# Substitutions in a nanobody designed against an IS110 family transposase

The starting design is a nanobody modelled against helices and adjoining loops of an IS110 family transposase from Pseudomonadota. All structures and changes in binding are predictions, not measurements.

Target sequence: MSHFYLGIDVSKAKLDCALRLSNGKFRAKVVPNSLEGFTALLTWLNAQKAESVQVCMEATGIYWEDVAQHLATNGLTVSVVNPAQIKAYGASRLTRSKTDMVDAKLIADFCAERKPSAWQPRCEAEVTLR

Starting design: EVQLVESGGGLVQAGGSLRLSCAASGFTVSSYMMYWYRQAPGKEREWVAAIARDGRTEYADSVKGRFTISRDNSKNTVYLQMNSLKPEDTAVYYCNVIRFENGVLLGMYWGQGTQVTVSS

Residues are numbered sequentially along each chain. The nanobody's CDR3 lies across target Leu42, Leu45 and Asn46 and pairs its backbone with those of Glu51, Val53 and Gly75. CDR1, CDR2 and framework Trp47 together meet target Leu35, Glu36, Thr39, Thr73 and Asn74. Each variant carries nanobody substitutions in the baseline, the best design so far, and is compared with it.

1. F100Y adds a hydroxyl to CDR3 Phe100, which rests against target Leu42, Leu45, Gly75 and Leu76. The predicted effect is negative. No reliable binding pose emerges, so contacts cannot explain the loss.

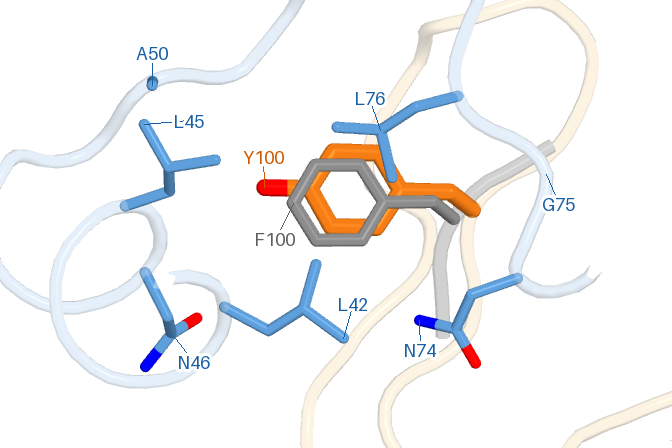
F100Y beside target Leu42, Leu45 and Leu76, with the old side chain gray, the new one orange and target residues blue. In every panel, a dashed line is a polar contact in that particular model; a bond that most other predictions lack is treated as absent in the text.

2. I98W replaces CDR3 Ile98, which touches target Leu42. The variant scores far below the baseline. Its placement is uncertain, but an indole is probably too bulky to fit against this helix.

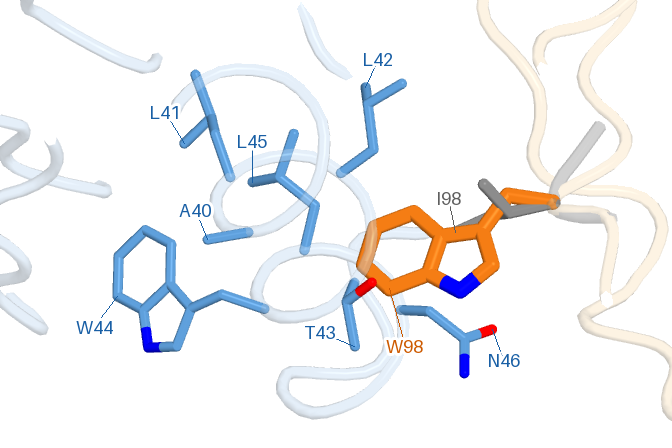
I98W laid onto the baseline pose, near target Leu42 and Thr43.

3. Y32R changes a CDR1 tyrosine with no consistent target contact, and E58D shortens a CDR2 glutamate lying against target Leu35. Predicted binding is improved, and the pair enters the baseline. Arg32 grazes target Asn74 and Asp58 stays on Leu35, while nanobody Met33 loses its packing with Asn74. Neither substitution can be credited alone.

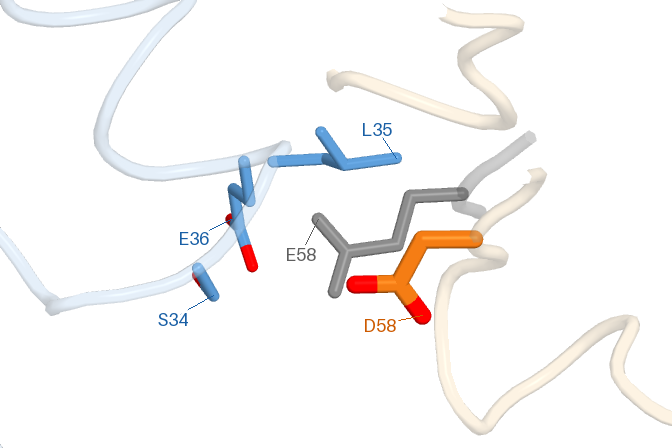
E58D beside target Ser34, Leu35 and Glu36.

4. Y35L removes a CDR1 aromatic ring that sits on target Thr39. Predicted binding is essentially unchanged, and the baseline stays. Leucine also reaches Thr39, suggesting that this contact does not require a ring.

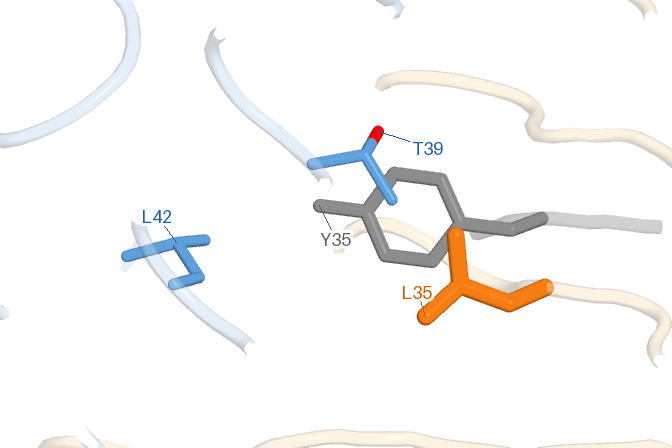
Y35L beside target Thr39 and Leu42.

5. F100W enlarges the ring that meets target Leu42, Leu45, Gly75 and Leu76. This variant is predicted to bind much more weakly. Trp100 gains target Val53 but gives up Leu42, and nanobody Leu105 leaves target Ala50. The larger ring seems to unsettle the fit of CDR3.

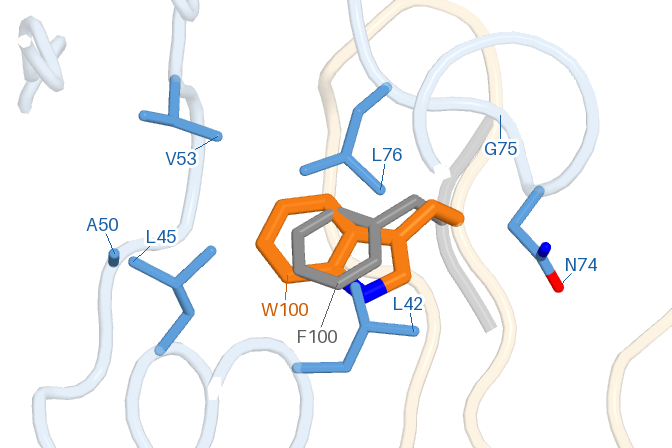
F100W among target Leu42, Leu45, Val53 and Leu76.

6. R53N replaces CDR2 Arg53, hydrogen-bonded to the backbone of target Thr73, and L105Y replaces CDR3 Leu105, nestled against target Asn46, Ala50 and Glu51. The predicted effect is strongly negative. The complex cannot be modelled with confidence, and either lost reach at 53 or added bulk at 105 could be responsible.

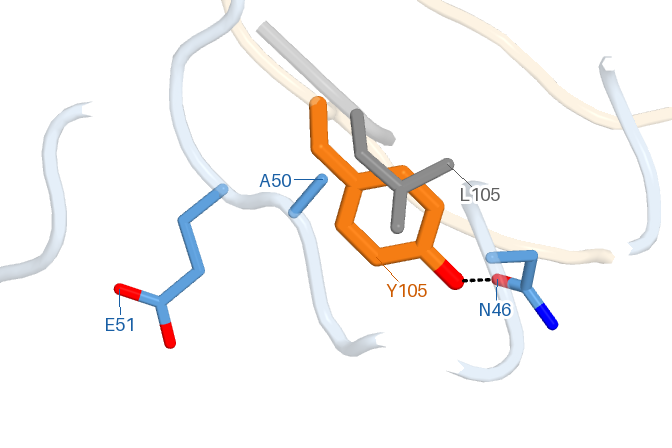
L105Y beside target Asn46, Ala50 and Glu51.

7. Y35H exchanges the tyrosine on target Thr39 for histidine. The variant is predicted to bind more tightly and becomes the baseline. His35 keeps the packing and adds a hydrogen bond to Thr39. Because leucine offers packing alone and brings no gain, this bond is the likely benefit.

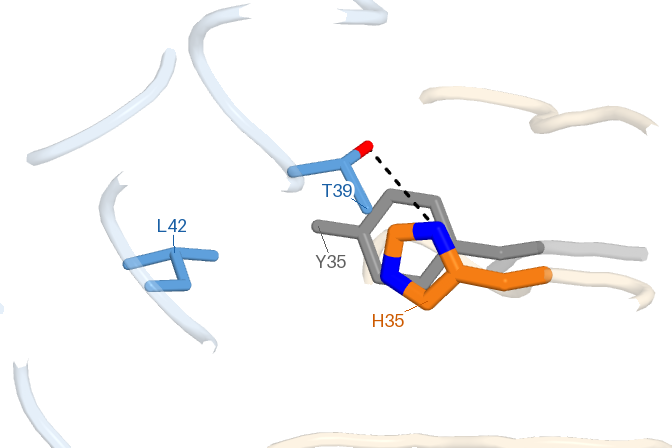
Y35H beside target Thr39 and Leu42.

8. R53Q removes an arginine that binds target Thr73 and now also forms a salt bridge with Glu124, while E101N alters a CDR3 residue that skims target Gly75. The variant scores about level with the baseline and is not retained. Gln53 hydrogen-bonds to Thr73 and the backbone of target His70, and Asn101 remains peripheral. Further hydrogen bonds appear elsewhere, to target Asn74 and Thr77, and these gains may offset the lost salt bridge.

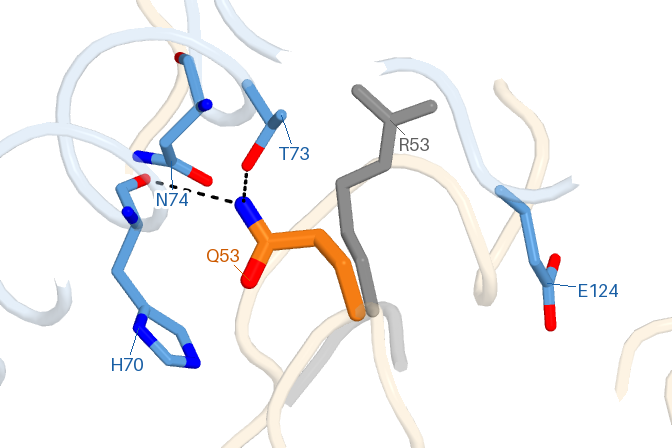
R53Q near target His70, Thr73 and Glu124.

9. H35Y reverts the histidine bonded to target Thr39, and N102G strips the side chain from CDR3 Asn102, whose backbone pairs with target Gly75. Predicted binding is reduced. Gly102 preserves the pairing, whereas Tyr35 touches Thr39 without a hydrogen bond. Variant 7 points to the reversion as the cause, though glycine's flexibility may contribute.

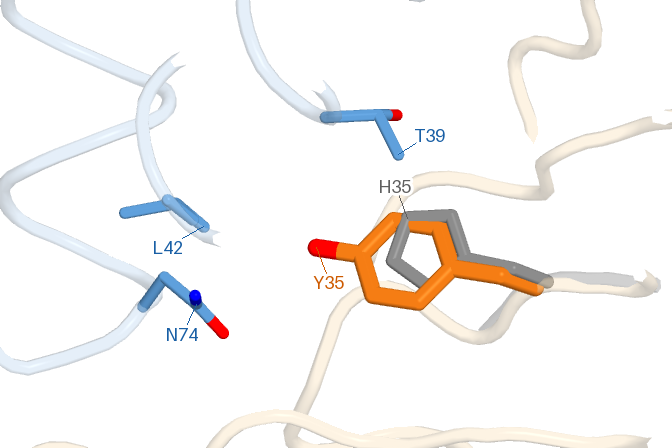
H35Y near target Thr39, Leu42 and Asn74.

10. A50V enlarges the nanobody's CDR2 Ala50, which only brushes target Thr39. The variant is superior by the score and is carried forward. Val50 packs against target Leu35, probably filling space beside a hydrophobic side chain that alanine cannot reach.

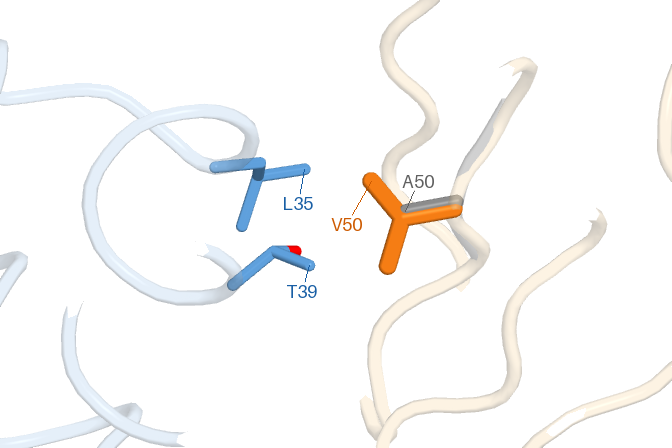
A50V beside target Leu35 and Thr39.

11. M33I replaces CDR1 Met33, which in this baseline contacts target Phe38 and makes a backbone hydrogen bond to Asn74. The variant scores below the baseline. Ile33 loses both interactions and leans on target His70 and Asn74 instead. The shorter, branched side chain apparently cannot extend to Phe38.

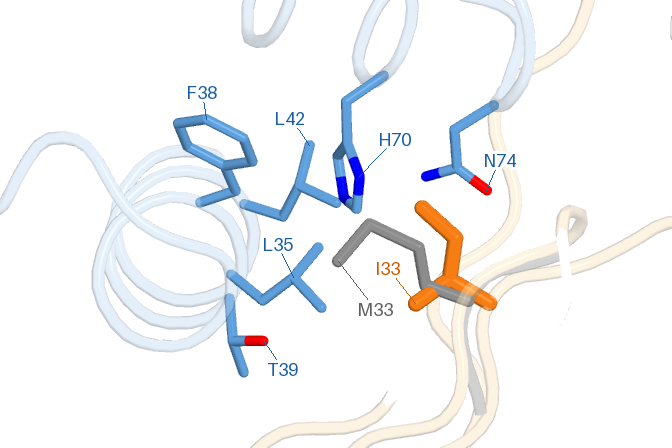
M33I among target Phe38, His70 and Asn74.

12. M33I, at the methionine touching target Phe38, is combined with M108E, at a CDR3 methionine lying on target Asn46. Weaker binding is predicted. Glu108 keeps that contact and adds a hydrogen bond, and nanobody Ile98 also reaches Asn46. However, Ile33 again misses Phe38, and nanobody Arg53 loses its packing with target Glu124. The gains appear insufficient to compensate.

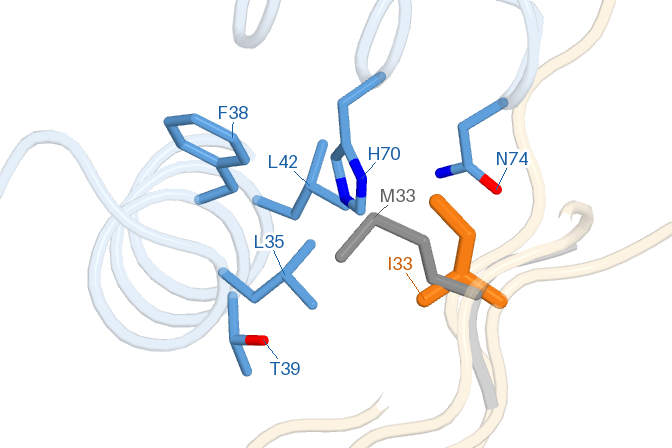
M33I near target Leu35, Phe38, His70 and Asn74.

13. R32Y reverts the arginine at the edge of target Thr73 and Asn74, and M33I again removes the methionine on Phe38. The pair is inferior by the score. Tyr32 makes only glancing contact with Asn74, Ile33 shifts to target His70 and Asn74, and nanobody Arg53 no longer packs against target Glu124. M33I alone could account for the decline.

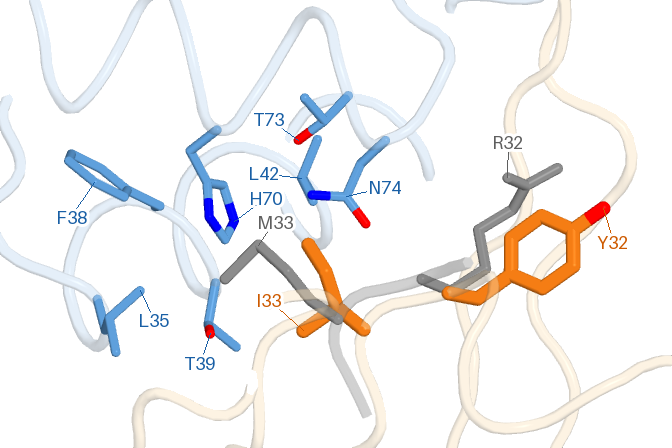
M33I and R32Y near target Phe38, His70, Thr73 and Asn74.

14. R56V removes a CDR2 salt bridge to target Asp66, and L105Y replaces the leucine against target Asn46, Ala50 and Glu51. Predicted binding is greatly reduced. As in variant 6, no dependable pose is found. Their shared L105Y is the suspect, but both also lose an interacting arginine, so the cause is unresolved.

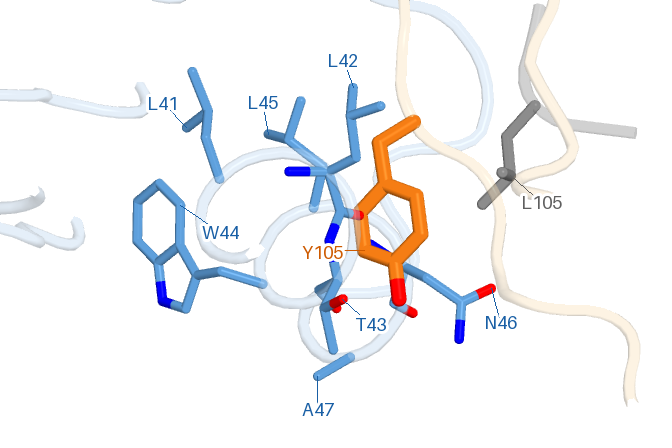
L105Y laid onto the baseline pose, near target Leu45 and Asn46.

15. N102K puts lysine at the position whose backbone bonds to target Gly75. The predicted effect is about neutral, and Asn102 is kept. The bond persists, nanobody Arg56 gains a hydrogen bond to target His70, and Arg53 loses packing with target Glu124. Position 102 seems to act mainly through its backbone.

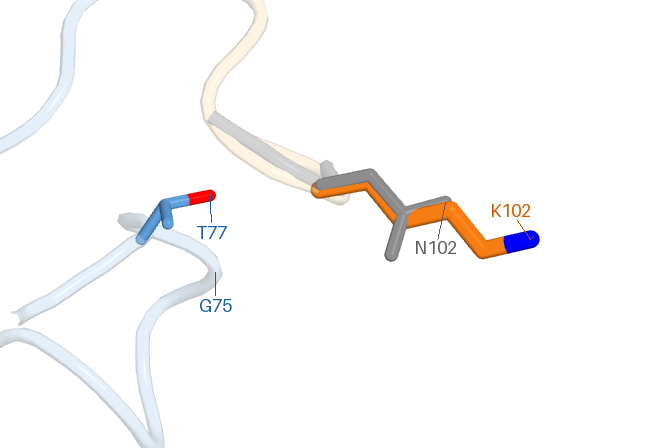
N102K beside target Gly75 and Thr77.

16. F100Y alters the ring among target Leu42, Leu45, Gly75 and Leu76, while L105S shrinks the leucine on target Asn46, Ala50 and Glu51. Predicted binding is roughly unchanged, and the baseline stands. Tyr100 loses Leu45, Ser105 holds only Glu51, including the backbone bond, and nanobody Arg53 loses its salt bridge to target Glu124. These losses do not explain the contrast with variant 1. Serine may leave room for the hydroxyl, but the baseline also differs.

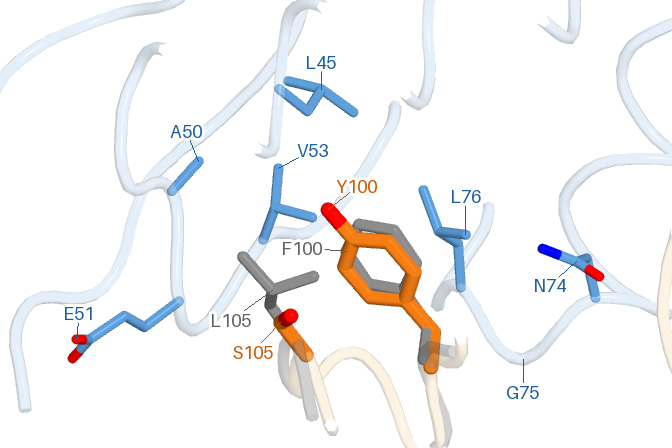
F100Y and L105S near target Leu45, Ala50, Glu51 and Leu76.

17. I98V trims the isoleucine that now touches target Leu42 and Thr43. The variant scores about the same as the baseline and is not adopted. Val98 retains Leu42 and gains a backbone hydrogen bond to target Asn74, while nanobody Met108 takes over Thr43, plausibly making up for the smaller side chain.

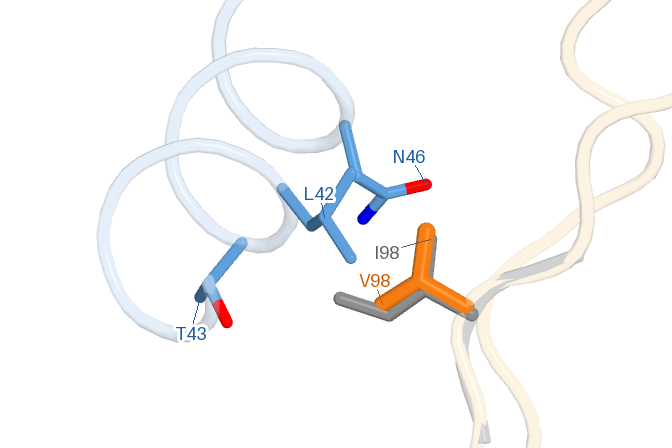
I98V beside target Leu42, Thr43 and Asn46.

The best design is variant 10, carrying Y32R, Y35H, A50V and E58D. It scores far above the starting design, and its interface is predicted with confidence.

Final design: EVQLVESGGGLVQAGGSLRLSCAASGFTVSSRMMHWYRQAPGKEREWVAVIARDGRTDYADSVKGRFTISRDNSKNTVYLQMNSLKPEDTAVYYCNVIRFENGVLLGMYWGQGTQVTVSS

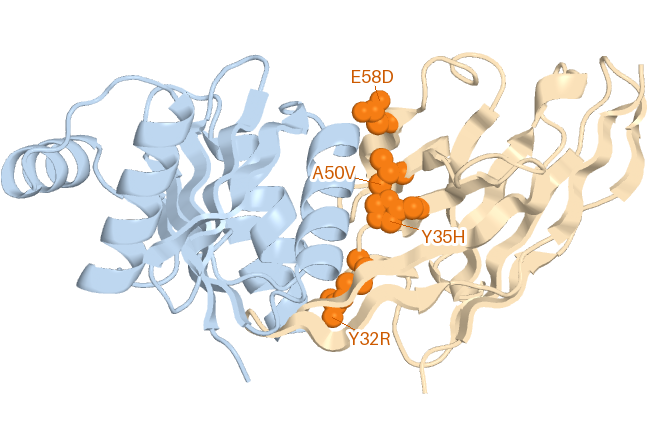
The final complex, with the target pale blue, the nanobody pale orange and side chains that differ from the start as orange spheres.

Against this target, the predictions favor a CDR3 whose backbone pairs with target Glu51, Val53 and Gly75, with phenylalanine at 100 and isoleucine or valine at 98 covering the hydrophobic patch around target Leu42. They also favor a hydrogen-bonding histidine at nanobody position 35 for target Thr39, valine at 50 for target Leu35, and a long, flexible methionine at 33 for target Phe38. Nanobody Arg32 and Asp58 are supported as a pair. Its Arg53 and Arg56 complement target Glu124 and Asp66, although glutamine at 53 is tolerated alongside E101N.

The predictions disfavor tryptophan at 98 or 100, isoleucine at 33, F100Y alone in the starting design, and tyrosine at 105 combined with loss of either CDR2 arginine. Modest adjustments that add a hydrogen bond or fill a small gap fare better than extra aromatic bulk in CDR3.